The target is a nuclear transport factor 2 family protein.

Target sequence: MPRFFLPSLILLMSVYVLPADAQTTAPSSAAQSTAETPDDAAGVEAAVEDYLLGLYDAAPERIERSVSRDLVKYGFWRSSPDADYRSSPMNYEQLYALAERWNMDNRQGIDEYSLREIVVYDVLDKTAVAKLTADWGIDYFQLEKIEGKWMIRHVIWQSAPLD

Starting minibinder: NVKEEIEELKEKVEEIYEEYEENGGEPDVEKQKALDKILDEVIEILKKHPELYEKHGDKYEYFFKYASGMIDIEDAAEVLVEYSEEIIEDLS

Predicted starting complex, target first:
């Protein structure tokens, strides 16, 4: 009498575990979330780009068109790599003035190698979240859509972390 | 000499801060530009003196890149005075 055995299908799942401490200098990644429309994702990215280039190009009119007058911004900075972080608030008027002077006469040495990484995490019909990695540090954004235009409402930022 | 140059720049920072306080601590773009210029001048002095640059240069360059432009006059002046005093102490 022949012995029957059922072949067992063993599905080998490779589990990729990303190192939690992996350093990355990767170029900017594409948006990971679905937007309501392609225009919404592009609008969010355009607002963050205006914020970046408002500072890089000393062009405060880019802040005026991309940032809410009701801006709430604060950040964590330190005077040196060995110092403790301190926090500083900034309102819209202070951000506008910062754009006028931060890179006036290219004092910061901005060039084609300067950091310009924009990541859009999520875009809904009225709200969005994004990240900017720039030469000054990292900014996290909350944006709102007002009368069809994406505007930055909240920013939390920090100086570059130690590695 | 270098000590006198740093003392003079520190005094300018202190004068800017005193005027800022006398004006009620209101934002002032021209005073912020003046502090930026003083920071740039100290960095240039340090670059001319390899022994000072080796000891103090990294914290000035870090502050220049990651903090000084992003903070108000009170915070910027405090750091610039503190850092200048460290150089002056080393040269004393």
């Amino acid at each position: 009498m022949p012995r029957f055995f059922l072949p067992s299908l063993i599905l080998l799942m490779s589990v990729y575990v990303l190192p939690a401490d992996a350093q990355t200098t990767a170029p900017s990644s594409a948006a990971q979330s679905t937007a309501e429309t392609p225009d919404d994702a592009a609008g969010v990215e355009a607002a963050v780009e205006d914020y970046l280039l408002g500072l890089y190009d000393a062009a405060p009119e880019r802040i005026e068109r991309s940032v809410s007058r009701d801006l709430v911004k604060y950040g964590f900075w330190r005077s040196s790599p060995d110092a403790d972080y301190r926090s500083s608030p900034m309102n819209y008027e202070q951000l506008y003035a910062l754009a006028e002077r931060w890179n006036m006469d290219n004092r910061q040495g901005i060039d084609e190698y300067s950091l310009r990484e924009i990541v859009v995490y999520d875009v809904l019909d009225k709200t969005a979240v994004a990240k900017l990695t720039a030469d000054w540090g990292i900014d996290y954004f909350q944006l709102e859509k007002i009368e069809g235009k994406w505007m930055i409402r909240h920013v939390i930022w920090q100086s570059a972390p130690l590695d | 000499n270098v000590k006198e140059e740093i003392e003079e720049l520190k005094e300018k920072v202190e004068e800017i801060y005193e005027e800022y306080e006398e004006n009620g601590g209101e934002p002032d773009v021209e005073k912020q530009k003046a502090l930026d210029k003083i920071l740039d001048e100290v960095i240039e002095i340090l670059k001319k003196h390899p022994e000072l640059y080796e000891k103090h240069g990294d914290k000035y360059e870090y502050f220049f890149k990651y903090a000084s432009g992003m903070i108000d006059i009170e915070d910027a002046a405090e750091v610039l005075v503190e850092y200048s005093e460290e150089i002056i102490e080393d040269l004393s």

Every structure and every shift in binding described here is a computed prediction, with nothing measured.

Problem: The binder's Tyr62 hydrogen-bonds to target Arg78 and lies along the loop from there to Pro81. What does Y62T do?

Solution: The mutant is predicted to bind worse, so the starting design remains the incumbent. Thr62 makes no lasting contact with the target, probably because it is too short to reach the loop.

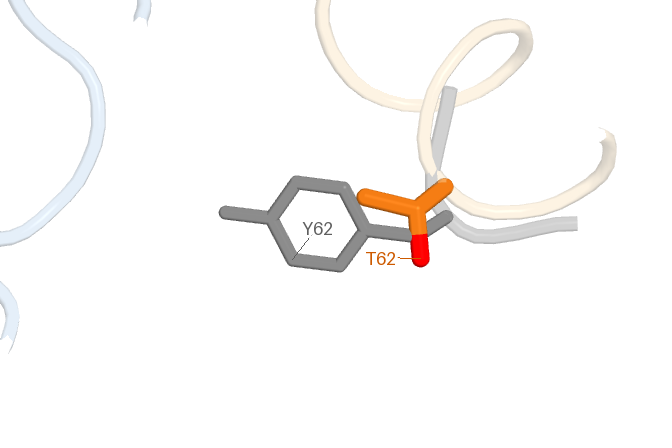
Y62T, with the old binder laid onto the new pose, the old side chain gray and the new orange; target residues, blue in other close-ups, are too distant to draw. Each close-up shows one of several predicted models, with close polar atoms joined by dashes; the text follows the consensus of the predictions, so the two can differ.

Problem: Binder Lys59 only grazes target Ser79 and Ser80. How does K59H fare?

Solution: Predicted binding is worse. His59 settles against Ser80, but binder Tyr62 and Tyr83 each lose a hydrogen bond to the same loop, suggesting that the ring disturbs its neighbours' fit.

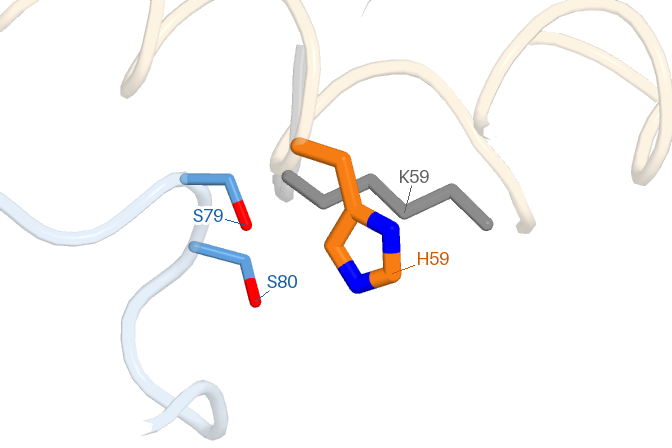
K59H beside target Ser79 and Ser80.

Problem: Binder Asp75 rests on target Trp77, forms a salt bridge with Arg86 and hydrogen-bonds to Ser88. What if D75E lengthens it?

Solution: This mutant is predicted to bind worse. Glu75 keeps Trp77 and Ser88 but loses the bridge, so the extra carbon may put the charge out of place.

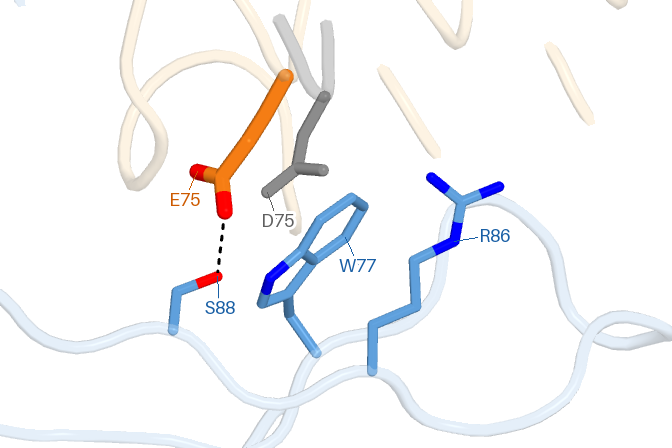
D75E among target Trp77, Arg86 and Ser88.

Problem: Ile71, in a binder loop, leans on target Trp77. Does trimming it with I71V matter?

Solution: Predicted binding is about the same, and the incumbent stays. Valine still reaches Trp77, so the missing methyl group seems to contribute little.

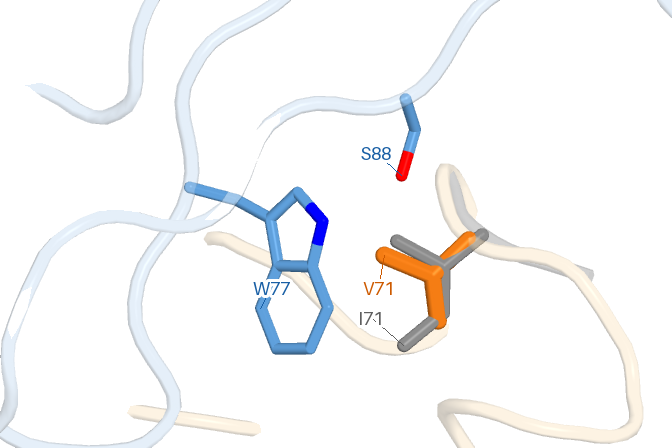
I71V near target Trp77 and Ser88.

Problem: Phe64, on the binder's third helix, sits against target Arg107 and Gln108. What comes of F64R?

Solution: The mutant is predicted to bind better and becomes the incumbent. Arg64 still touches Arg107, and its backbone hydrogen-bonds to Gln108. A flexible, polar side chain may suit this polar loop despite the like charges.

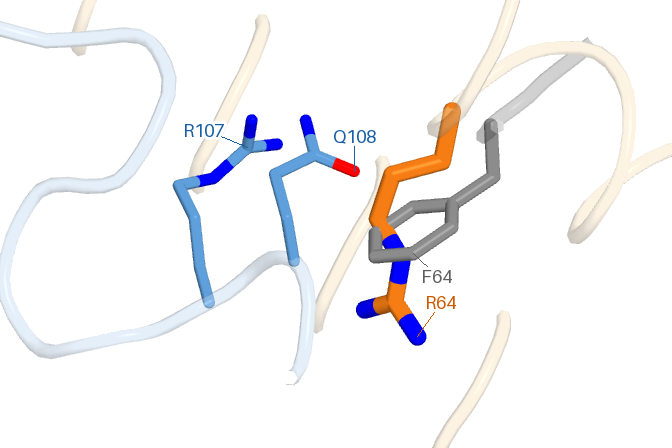
F64R with target Arg107 and Gln108.

Problem: Binder Lys65 lies against target Asp135. What happens when K65E reverses its charge?

Solution: Binding is predicted to worsen. Glu65 leaves Asp135 and only brushes target Gln108, plausibly because the two acids repel.

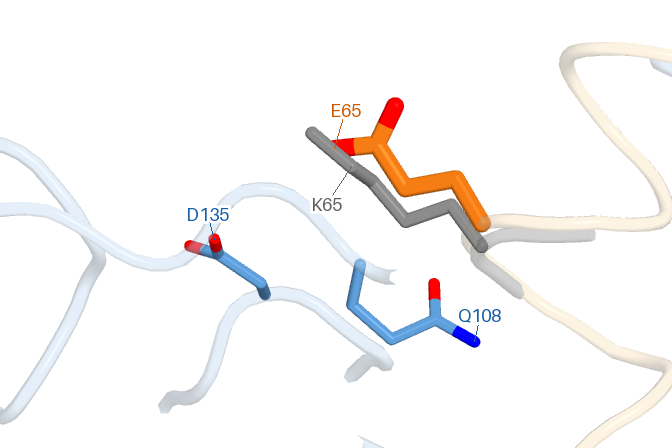
K65E with target Gln108 and Asp135.

Problem: Binder Arg64 contacts target Arg107 and Gln108, while binder Tyr83 hydrogen-bonds to target Ser79. What do R64K and Y83F do together?

Solution: The double mutant is predicted to bind better, and both changes carry forward. Lys64 keeps the bond to Gln108 and adds one to Arg107's backbone, though it sits near that residue's positive charge. Phe83 stays against Ser79 without hydrogen bonds. The new backbone contact may help, but neither change can be credited alone.

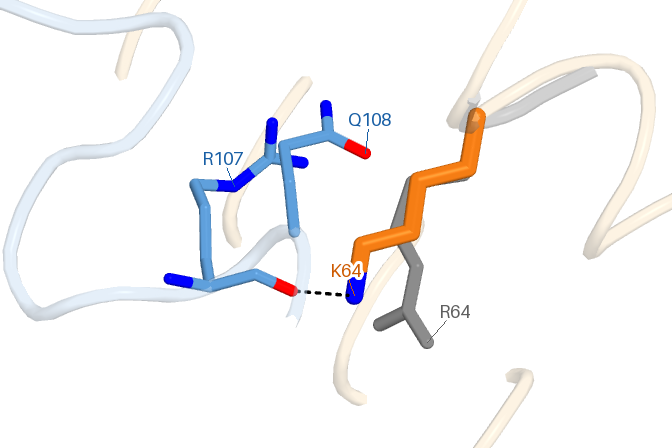
R64K beside target Arg107 and Gln108.

Problem: Glu78, on the binder's fourth helix, forms a salt bridge with target Arg86. How does E78Y compare?

Solution: The prediction hardly moves, so Glu78 stays. Tyr78 only skims Arg86, while binder Asp36 gains a bridge to target Arg107. Either the old bridge matters little or the new one offsets its loss.

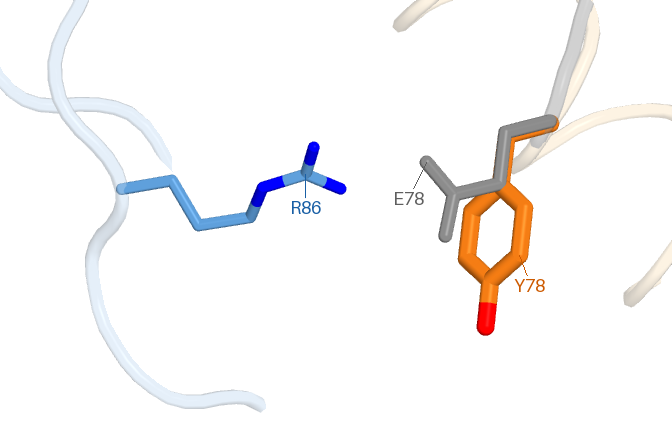
E78Y next to target Arg86.

Problem: Asp40, on the binder's second helix, pairs with target Arg107. What is the effect of D40E?

Solution: The mutant is predicted to bind worse. Glu40 keeps the salt bridge and others appear, but binder Asp36 loses its backbone hydrogen bond to Arg107, and binder Tyr62 its bond to target Arg78. These mixed contacts offer no clear explanation.

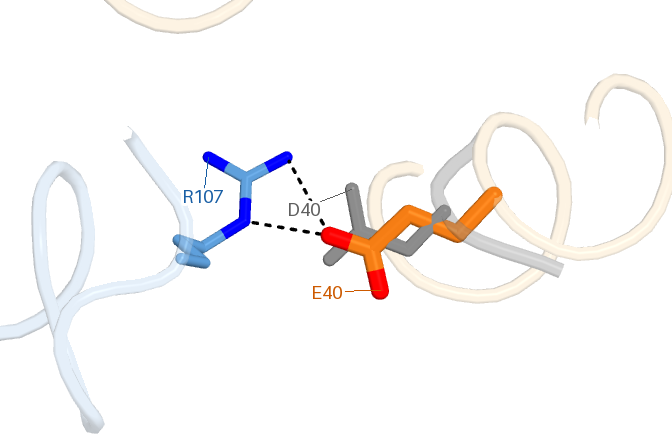
D40E next to target Arg107.

Problem: Binder Lys64 hydrogen-bonds to target Arg107 and Gln108, close to the arginine's charge. What does an acid do here, in K64D?

Solution: It is predicted to bind worse. Asp64 forms a salt bridge with Arg107 but gives up the lysine's hydrogen bonds and packing, which appear to be worth more than pairing opposite charges.

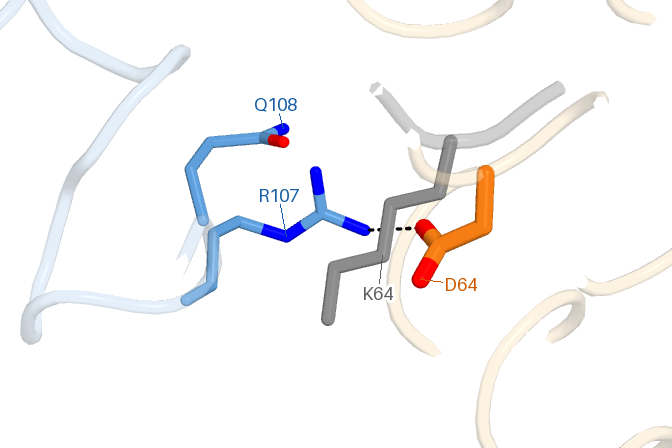
K64D with target Arg107 and Gln108.

Problem: Binder Ala67 sits on target Trp77, and binder Ser68 just reaches target Arg101. What follows from A67V plus S68N?

Solution: Predicted binding is far worse. Val67 touches target Arg78 as well as Trp77, while Asn68 stays at the margin. Binder Tyr62 loses Arg78, and binder Tyr66 loses its backbone hydrogen bond to target Ser159. Crowding by valine is plausible, although the two changes cannot be separated.

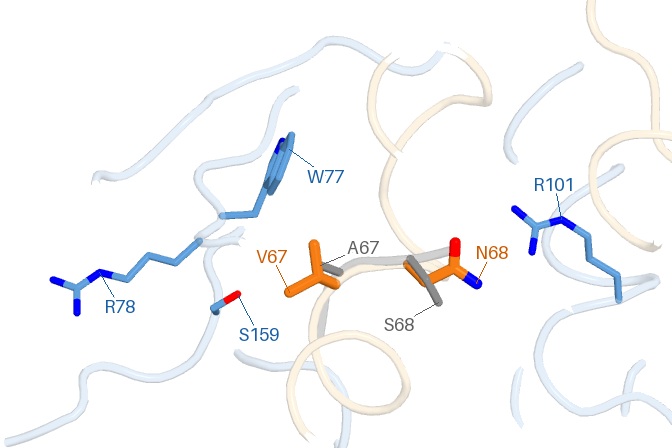
A67V and S68N with target Trp77, Arg78, Arg101 and Ser159.

Problem: Binder Asp36 forms a salt bridge with target Arg101, and its backbone hydrogen-bonds to target Arg107. What does D36A do?

Solution: The alanine mutant is predicted to bind worse. Both links vanish, leaving faint contact with Arg107, so the aspartate probably helps anchor its helix to these arginines.

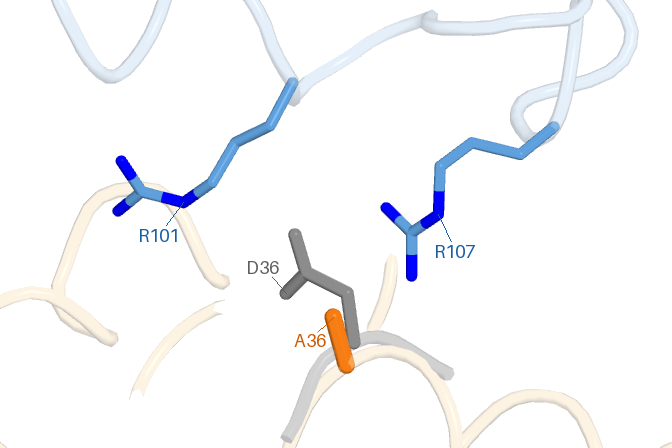
D36A with target Arg101 and Arg107.

Problem: Met70, in a binder loop, nestles among target Leu98, Trp136 and Trp157. How does M70F fare?

Solution: This mutant is predicted to bind better and takes over as the incumbent. Phe70 keeps those partners and also reaches target Leu55 and Trp102. Its broad, rigid ring likely fills the hydrophobic pocket more completely.

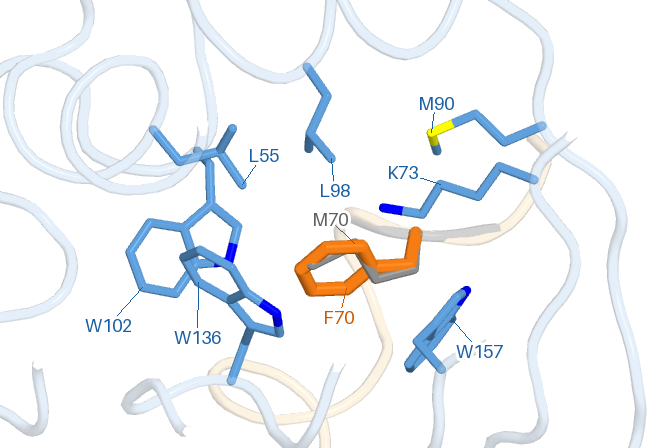
M70F among target residues including Leu55, Leu98, Trp102, Trp136 and Trp157.

Problem: In the incumbent, Tyr62 spans target Arg78 to Pro81 and also touches Leu162. What about Y62S?

Solution: The mutant is predicted to bind far worse. Ser62 has no stable hold on the target, and binder Tyr66 loses its bond to target Ser159. As with threonine, a small hydroxyl side chain seems unable to replace the ring's reach.

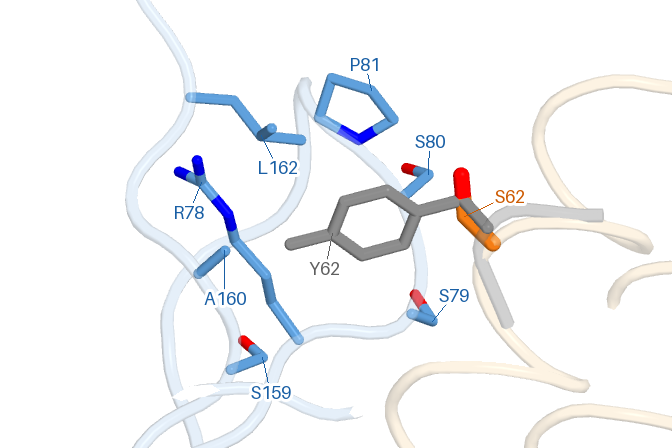
Y62S with target Arg78 to Pro81, Ser159, Ala160 and Leu162.

Problem: Binder Gln32 rests on target Arg101, and binder Phe70 occupies the target's leucine and tryptophan pocket. What do Q32E and F70V do together?

Solution: Binding is predicted to be worse. Glu32 gains a salt bridge to Arg101, but Val70 reaches only target Trp77 and Trp157. Lost pocket contact may outweigh the bridge, though neither change is tested alone.

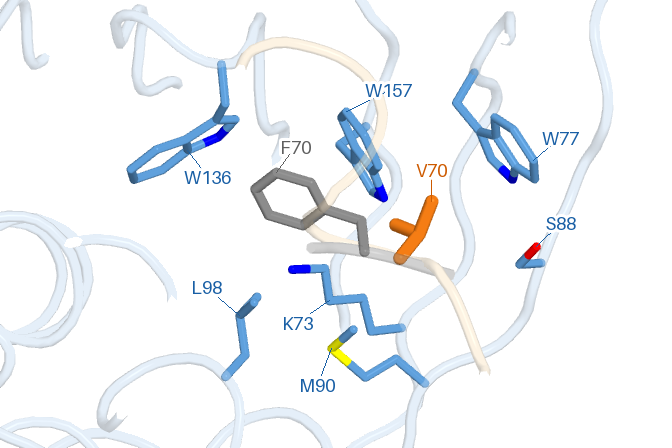
F70V with target residues including Trp77, Leu98, Trp136 and Trp157.

Problem: Binder Lys64 lies against target Arg107 and Gln108, hydrogen-bonding to both. What does the longer acid in K64E do?

Solution: It is predicted to bind far worse. Glu64 touches Arg107 and forms a salt bridge with it, but loses Gln108 and the bond to Arg107's backbone. As with aspartate, the bridge seems a poor trade.

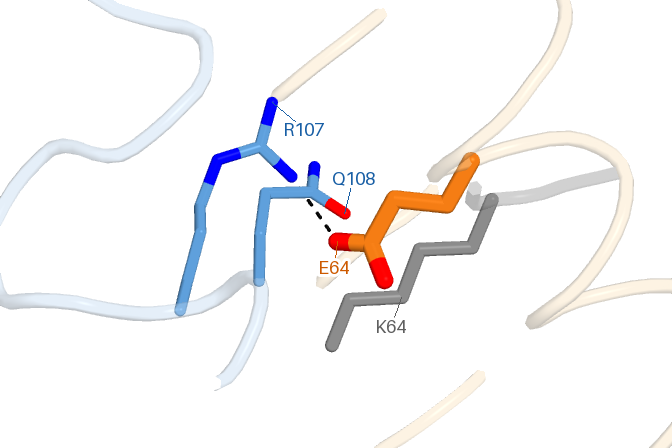
K64E with target Arg107 and Gln108.

The best design carries F64K, M70F and Y83F, and is predicted to bind far better than the start, with a confidently modelled interface.

Final sequence: NVKEEIEELKEKVEEIYEEYEENGGEPDVEKQKALDKILDEVIEILKKHPELYEKHGDKYEYFKKYASGFIDIEDAAEVLVEFSEEIIEDLS

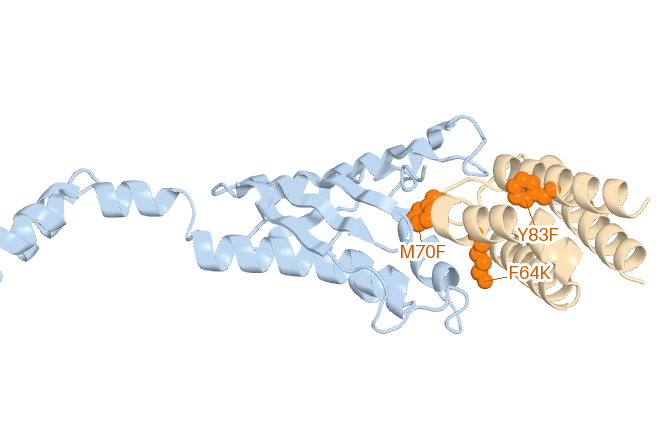
The final complex, with the target pale blue, the binder pale orange and the side chains changed by F64K, M70F and Y83F as orange spheres.

Against this target, the predictions favor two aromatic anchors on the binder: tyrosine at 62, along the target's Arg78 to Pro81 loop, and phenylalanine at 70, in the leucine and tryptophan pocket. At binder position 64 they favor lysine or arginine, even beside target Arg107. They also favor keeping the binder's aspartates at 36, 40 and 75, which face target arginines, and its lysines at 59 and 65. Binder positions 71 and 78 tolerate the changes tried, and 83 appears to manage without a hydroxyl.

The predictions argue against small residues at binder position 62, acids at 64 or 65, and longer acids at 40 or 75. Valine at 67 or 70 also looks unfavorable, though that evidence comes from paired changes. In these models, a new salt bridge seldom repays lost packing or backbone hydrogen bonds.